# Designing a minibinder against a rubrerythrin domain protein

The target is a bacterial rubrerythrin diiron-binding domain-containing protein.

Target sequence: MNITDIDKIAKVLDSMMQHELALSDFYKQCADTWKEDQAIWESLAHAELRHAENLQKMREIIVKKQNVFEVGRPFNLLALHTAIAGVNDNLKRVKEGAVPREKLLILARDTEQSILESHYAEIVKTTDIEYQSLMKNILLQTYDHKMIIQKKINDIKSNP

Starting binder sequence: MAKLSEEEIEEILRIFRRVYGGGSEAFDNLDDLEEYDRERAKERRLYRKIEEKIDALDEDELIAALEARRR

The predicted pose of the binder on its target:
Amino acid sequence: MNITDIDKIAKVLDSMMQHELALSDFYKQCADTWKEDQAIWESLAHAELRHAENLQKMREIIVKKQNVFEVGRPFNLLALHTAIAGVNDNLKRVKEGAVPREKLLILARDTEQSILESHYAEIVKTTDIEYQSLMKNILLQTYDHKMIIQKKINDIKSNP
Amino acid sequence: MAKLSEEEIEEILRIFRRVYGGGSEAFDNLDDLEEYDRERAKERRLYRKIEEKIDALDEDELIAALEARRR
Repeated sequence: MNITDIDKIAKVLDSMMQHELALSDFYKQCADTWKEDQAIWESLAHAELRHAENLQKMREIIVKKQNVFEVGRPFNLLALHTAIAGVNDNLKRVKEGAVPREKLLILARDTEQSILESHYAEIVKTTDIEYQSLMKNILLQTYDHKMIIQKKINDIKSNP
Repeated sequence: MAKLSEEEIEEILRIFRRVYGGGSEAFDNLDDLEEYDRERAKERRLYRKIEEKIDALDEDELIAALEARRR
């Protein structure tokens, strides 16, 4: 990859990291707000911090091993900026005490779903196993997060 | 790449908020969760049909429009 492509990909990874950190803050606030769900929210918040660490490592790998990376699918950074703004809006609502428990779970589920739909694994093409493993870990855990949250939504609907 | 009209930029930003905004734009409409889920599925299907064209758009122009709307 040339220097311009490296700079663009690095900005995407930095924004993905900012998104994970914002999501961790959102989940920490959910844990403080809903003590009966605290264990779930704290587990999710901790996982998002680990995803941010994975993204930092992935950024370092691309810079160090740029010869084994090629530009993949085009990615619009505005999608990430919009996602970050959405998380911050939702965090503000939770801090203001304006979010019922069931709505909070829906917001969290939709945030996890938007990550799954973002094609993050396709922004580069590479044979680097460490990079691939870090990305795969994020996406598999994001899917698990969505399913855990969805199960909780379903349980609340069945046992109002 | 052709310049986008103000109306086209606004529509793209609305699509991004609906697809990526984590429910934040639709928060006031979350009272009917089944209707919400149907609308989200519809929006995701529509977005998938156009997402490659959206991904190719001039990000600087879109970011500038977003920053102008922060106020």

All structures and outcomes here are computational predictions, untested by experiment.

## The binder's first loop and its flanking helices

The first design mutates binder Glu25 to Arg and Ile54 to Leu, and the modelled interface deteriorates sharply. In the loop, Glu25 has no stable partner, whereas Arg25 forms a salt bridge with target Asp89 but also approaches the like-charged target Arg93. Repulsion may disturb the loop, since binder Ser24 loses its backbone hydrogen bond to that arginine. Leu54, in helix 2, gains a backbone hydrogen bond to target Asn76. The parent sequence, meaning the best design so far, changes only when a design improves on it, so both mutations are dropped.

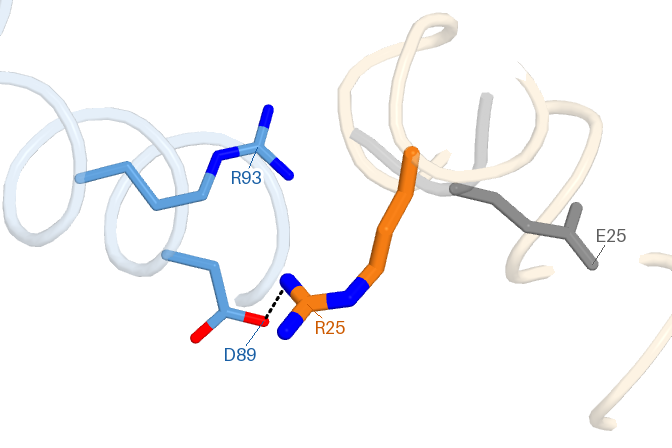
Glu25 to Arg near target Asp89 and Arg93, with the old side chain gray, the new one orange and target residues blue. Dashes in these pictures mark polar contacts in a single prediction; some don't hold up in repeat predictions, and the text doesn't count them.

Mutating Leu13 to Ile and Ser24 to Gln is predicted to be strongly deleterious. In helix 1, Leu13 rests against target Leu78, a contact the differently branched isoleucine fails to keep. Gln24 hydrogen-bonds to target Asp89 but gives up serine's contact with target Gly86 and its backbone bond to Arg93. A small residue may fit best against the helix surface at that glycine.

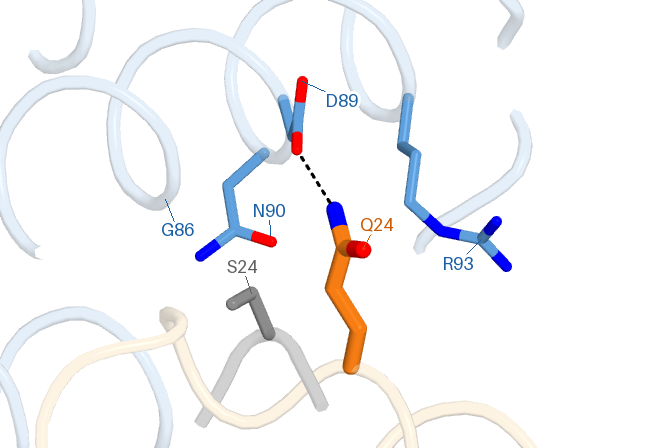
Ser24 to Gln, with target Gly86, Asp89, Asn90 and Arg93.

With Phe16 to Ile and Arg40 to Tyr, the modelled interface deteriorates severely. In the parent sequence, Phe16 of helix 1 covers target Asn76, Leu78, Ala79 and Thr82, while Arg40 of helix 2 pairs with target Asp110. The mutant cannot be placed reliably on the target. Losing the broad ring, the charge or both could be responsible.

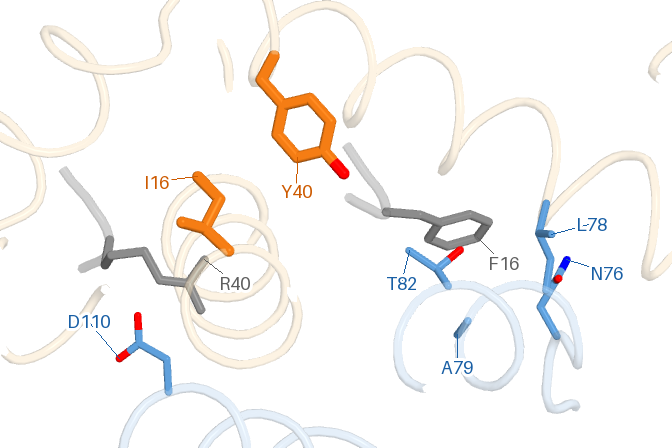
Phe16 to Ile and Arg40 to Tyr, overlaid on the parent pose beside target Asn76, Leu78, Ala79, Thr82 and Asp110.

Mutating Tyr20 to Phe and Asp55 to Leu is predicted to be beneficial. Without its hydroxyl, the helix 1 ring keeps target Ala79 and exchanges Ala83 for Thr82 and Glu117. Leu55, in helix 2, gives up a salt bridge to target Arg73 but extends its packing from target Pro74 to Phe75 and Asn76. Binder Ile63 also settles against target Leu77, Leu78 and His81. Broader nonpolar packing plausibly explains the gain, though neither mutation can be credited alone. Both enter the parent sequence.

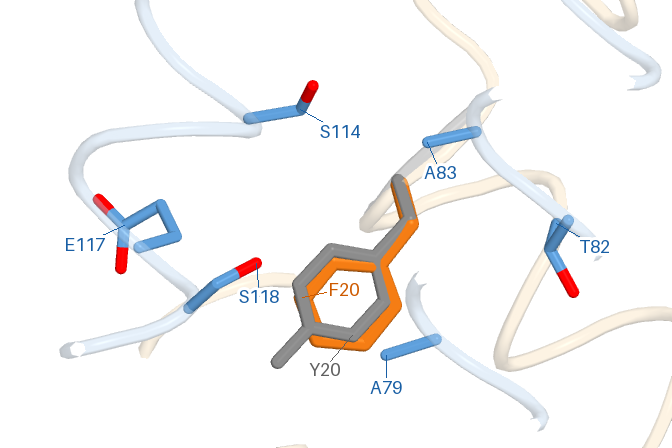
Tyr20 to Phe among target Ala79, Thr82, Ala83 and Glu117.

Ser24 to Leu, paired with Arg48 to His, makes the modelled interface much worse. Leu24 reaches target Asn90, Arg93, Val99 and Leu107, yet loses the Gly86 contact and the backbone bond, just as glutamine does. In helix 2, the shorter, mostly neutral His48 keeps neither arginine's salt bridge to target Glu117 nor its hydrogen bonds to that residue's backbone and to target His119. The added packing apparently cannot make up for these losses.

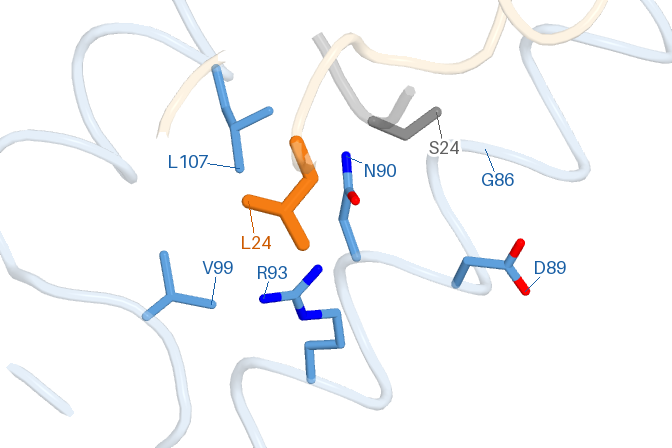
Ser24 to Leu, with target Gly86, Asn90, Arg93, Val99 and Leu107.

## Along the binder's helices

The design carrying Leu33 to Gln and Glu51 to Asp is predicted to be deleterious. Both helix 2 positions keep their target partners, Ile106 and Arg73 respectively, so the direct contacts offer little explanation. Polar glutamine may be a poorer neighbour for isoleucine, and binder Ile63 also slips away from target Leu77 and His81.

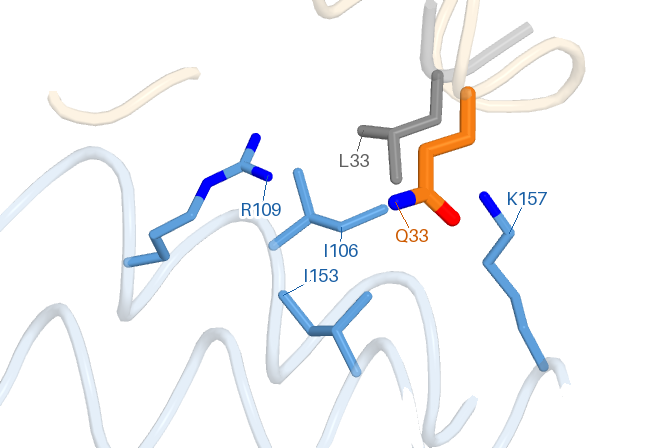
Leu33 to Gln near target Ile106, Arg109, Ile153 and Lys157.

Changing Leu13 to Asn and Phe16 to Tyr causes a large deterioration in the modelled interface. Tyr16 preserves the ring's packing and adds a hydrogen bond to target Asn76. Asn13, like Ile13, loses target Leu78. That recurring loss suggests leucine's shape and nonpolar surface matter here, although a cost from the tyrosine hydroxyl cannot be excluded.

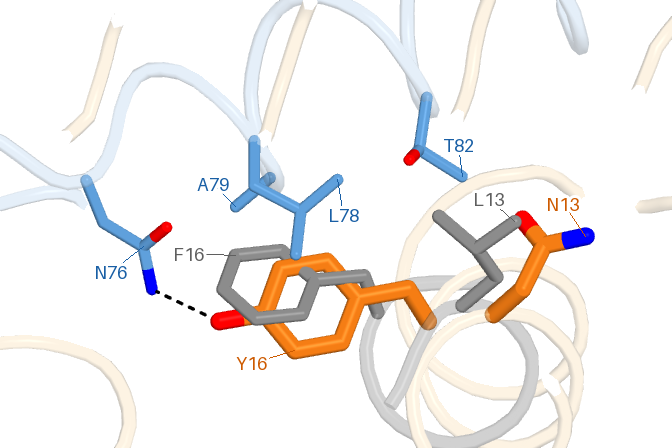
Phe16 to Tyr and Leu13 to Asn, with target Asn76, Leu78, Ala79 and Thr82.

For Leu57 to Lys with Glu67 to Arg, the prediction is strongly deleterious. Leu57, in the second loop, only grazes target Asn76, as Glu67 in helix 3 does target His81. Neither replacement finds a lasting partner. Far away, binder Ser24 loses target Gly86 and binder Phe27 loses target Arg93. The effect may therefore be indirect, through the binder's fold or its added positive charge.

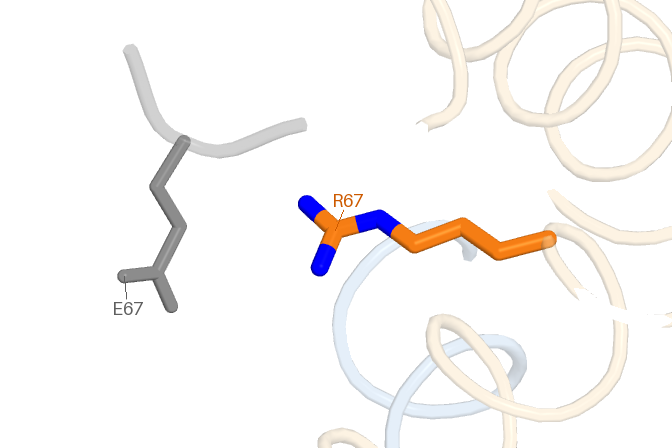
Glu67 to Arg, with the parent binder overlaid on the new pose and no target residue near enough to draw.

For Lys53 to Arg with Ile54 to Leu, the modelled interface improves. Both are conservative changes in helix 2. Position 53 has no stable target contact before or after, and position 54 still just brushes target Asn76, so the contacts do not explain the gain. Both mutations join the parent sequence. Leu54's presence here makes Arg25 the likelier liability in the first design.

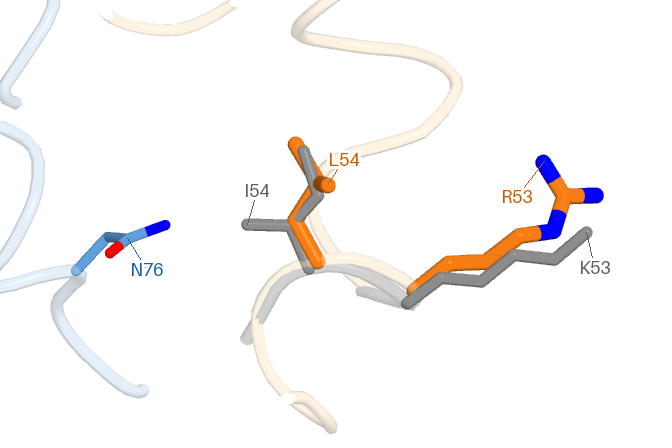
Ile54 to Leu and Lys53 to Arg, with target Asn76.

Returning Leu55 to Asp while mutating Arg70 to Ser is predicted to be deleterious. Leucine's packing across target Pro74, Phe75 and Asn76 shrinks to a marginal contact with the proline. In helix 3, Arg70 lies against target Ala85 and forms a salt bridge with Asp89, whereas serine scarcely reaches the alanine. Either loss could account for the result.

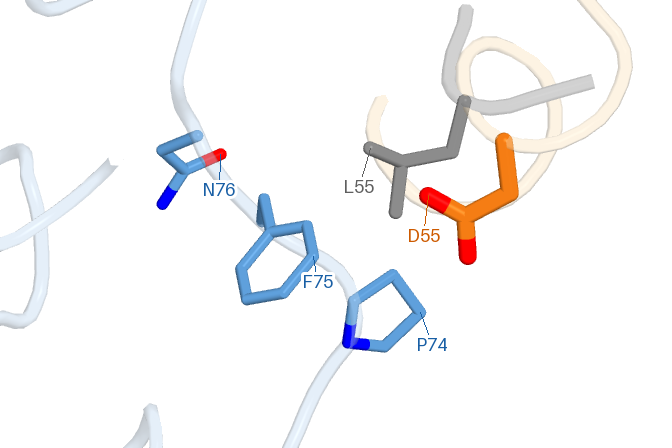
Leu55 to Asp beside target Pro74, Phe75 and Asn76.

When Val19 goes to Leu and Glu59 to Ile, the modelled interface deteriorates. Position 19, in helix 1, loses only a faint contact with target Ser114. Glu59, in helix 3, touches target Leu77 and hydrogen-bonds to its backbone, which an isoleucine side chain cannot do. Ile59 meets target Leu78 instead, while binder Leu66 loses that contact. Even this hydrophobic patch seems to have a place for a polar group.

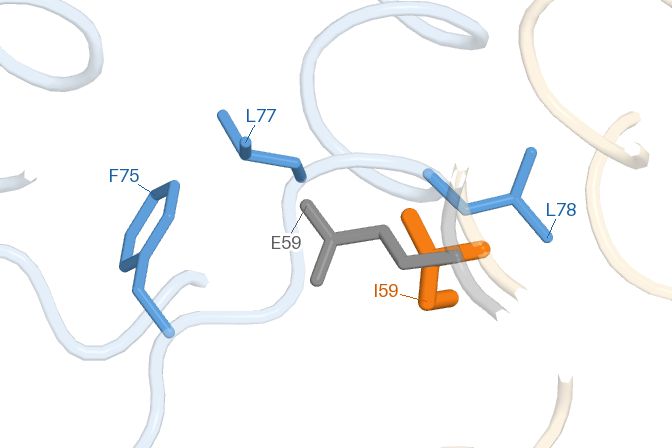
Glu59 to Ile, with target Phe75, Leu77 and Leu78.

## Across the target's helical face

The combination of Phe27 to Met and Arg70 to Glu is predicted to be highly deleterious. From the first loop, Phe27 spans target Arg93, Val99, Lys103 and Leu107, but the slimmer methionine retains only Lys103. Glu70 still touches target Ala85, although the reversed charge cannot pair with target Asp89. Poorer filling and the lost salt bridge may both contribute.

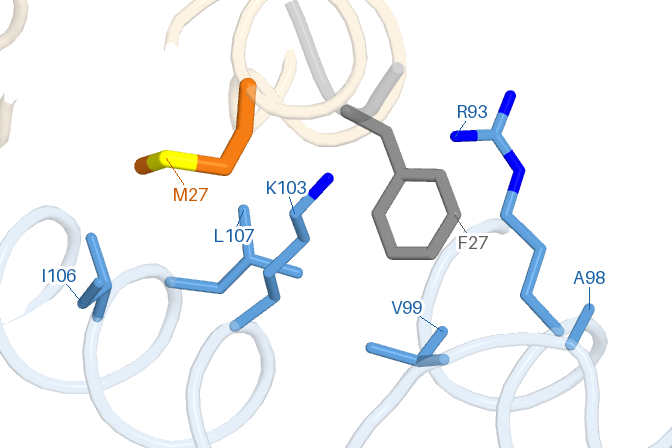
Phe27 to Met among target Arg93, Val99, Lys103 and Leu107.

Shortening Arg17 to Gln and Glu67 to Asp worsens the modelled interface. In helix 1, Gln17 only skims target Thr82, against which arginine packs. Asp67 keeps glutamate's charge but loses the hydrogen bond to target His81 seen in the current parent sequence. Side-chain reach is a plausible explanation at both sites.

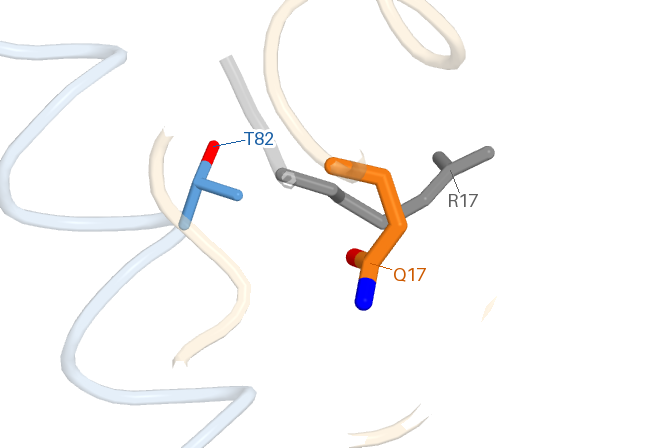
Arg17 to Gln beside target Thr82.

With Glu25 to Arg and Arg44 to Phe, the modelled interface deteriorates greatly. This time Arg25 has no persistent target contact, though binder Ser24 again loses its backbone bond to target Arg93. In helix 2, Phe44 stays against target Glu117 but forfeits arginine's salt bridge to it, along with the contact to target Gln113. A nonpolar ring is probably a poor partner for this acidic site.

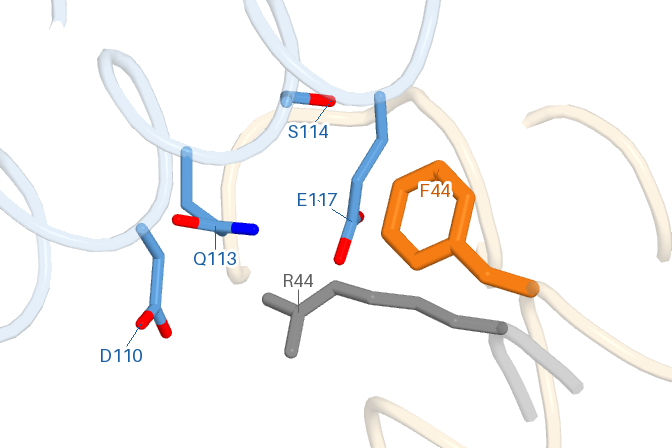
Arg44 to Phe, with target Asp110, Gln113, Ser114 and Glu117.

Mutating Gly22 to Ala and Glu51 to Lys is predicted to be deleterious. Ala22 loses glycine's backbone hydrogen bond to target Asn90, perhaps because its methyl group restricts the loop. Position 51 abandons its salt bridge to target Arg73, and the lysine instead bonds to target Ser114 and Glu117. The binder shifts, and its Phe27 leaves target Arg93, Val99 and Lys103. A new salt bridge can thus come with the loss of established packing.

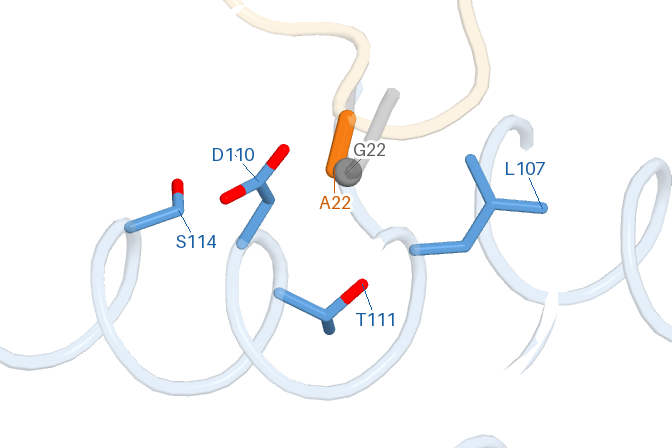
Gly22 to Ala near target Leu107, Asp110, Thr111 and Ser114.

Tyr47 to Leu together with Arg70 to Ile gives a poorer modelled interface. Position 47, in helix 2, makes no sustained target contact in either form. Ile70 preserves the packing against target Ala85 but loses the salt bridge to Asp89. Serine, glutamate and isoleucine all lack that bridge, which suggests the positive charge matters, although each comes with another mutation.

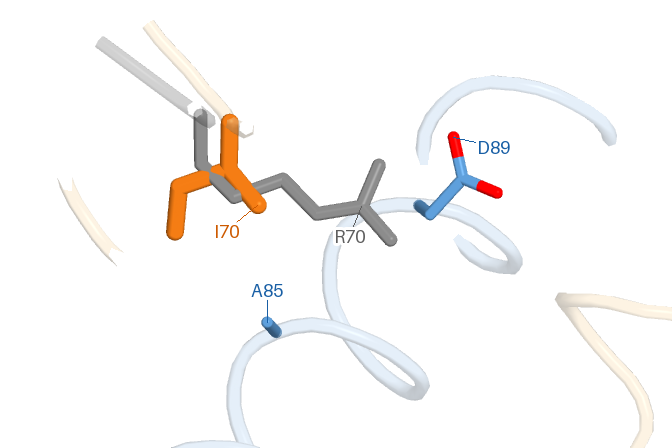
Arg70 to Ile beside target Ala85 and Asp89.

## The start of the binder's second helix

Mutating Leu33 to Asn and Arg44 to Asn is predicted to be severely deleterious. Asn33 leaves target Ile106 and only brushes target Met147 and Gln150. Asn44 hydrogen-bonds to target Glu117 but has no charge for a salt bridge. A short amide appears to replace neither leucine's nonpolar bulk nor arginine's charge and reach.

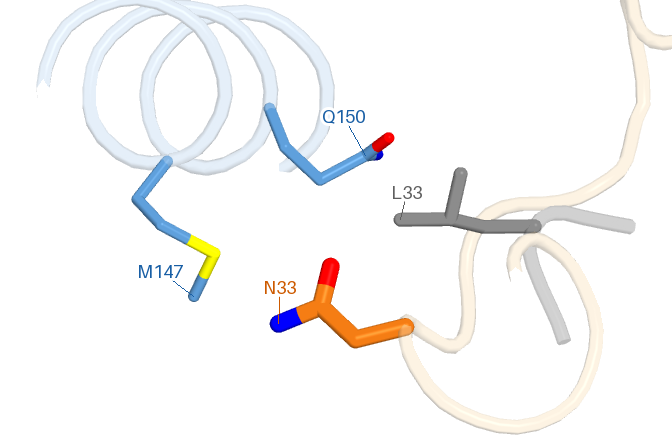
Leu33 to Asn near target Met147 and Gln150, with the parent binder overlaid on the new pose.

With Glu34 to Arg and Tyr36 to Phe, the modelled interface deteriorates. Neither residue at position 34 engages the target consistently. Phe36 still lies against target Ile106 and Asp110 but cannot make tyrosine's hydrogen bond to the aspartate. Unlike the hydroxyl of binder Tyr20, this one has a clear partner, so its removal is a likely cost, though the charge reversal at 34 may contribute.

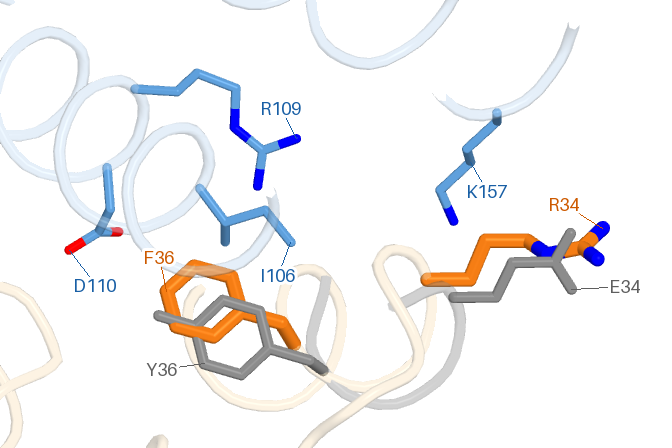
Tyr36 to Phe and Glu34 to Arg, with target Ile106, Arg109, Asp110 and Lys157.

## The whole interface

The best design carries Tyr20 to Phe, Lys53 to Arg, Ile54 to Leu and Asp55 to Leu. Its interface is confidently modelled and is predicted to be far better than that of the starting design.

Final binder sequence: MAKLSEEEIEEILRIFRRVFGGGSEAFDNLDDLEEYDRERAKERRLYRKIEERLLALDEDELIAALEARRR

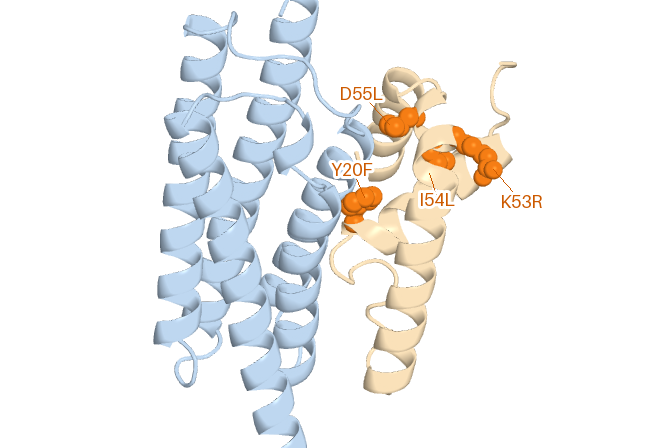
The final complex, with the target pale blue, the binder pale orange and side chains that differ from the start as orange spheres.

Because the mutations come in pairs, preferences at single positions remain inferences. The predictions favor broad nonpolar coverage of the target from Pro74 to Thr82, supplied by binder Leu13, Phe16, Phe20, Leu55, Leu62, Ile63 and Leu66. They also favor an aromatic ring at binder position 27, against target Val99 and Leu107, and leucine at 33, against target Ile106.

Around this packing, they favor long, well-matched polar side chains. Binder Arg44 and Arg48 pair with target Glu117, Arg70 with target Asp89, and Glu51 with target Arg73, while binder Arg17 reaches target Thr82. Hydrogen bonds link binder Tyr36 to target Asp110, Glu59 to the backbone of target Leu77, and Glu67 to target His81. In the binder's loop, small Gly22 and Ser24 preserve backbone bonds to target Asn90 and Arg93.

The predictions argue against enlarging those loop residues, placing arginine at binder position 25, making the packing leucines polar, or shortening, neutralizing or reversing the paired charges at 44, 48, 51 and 70.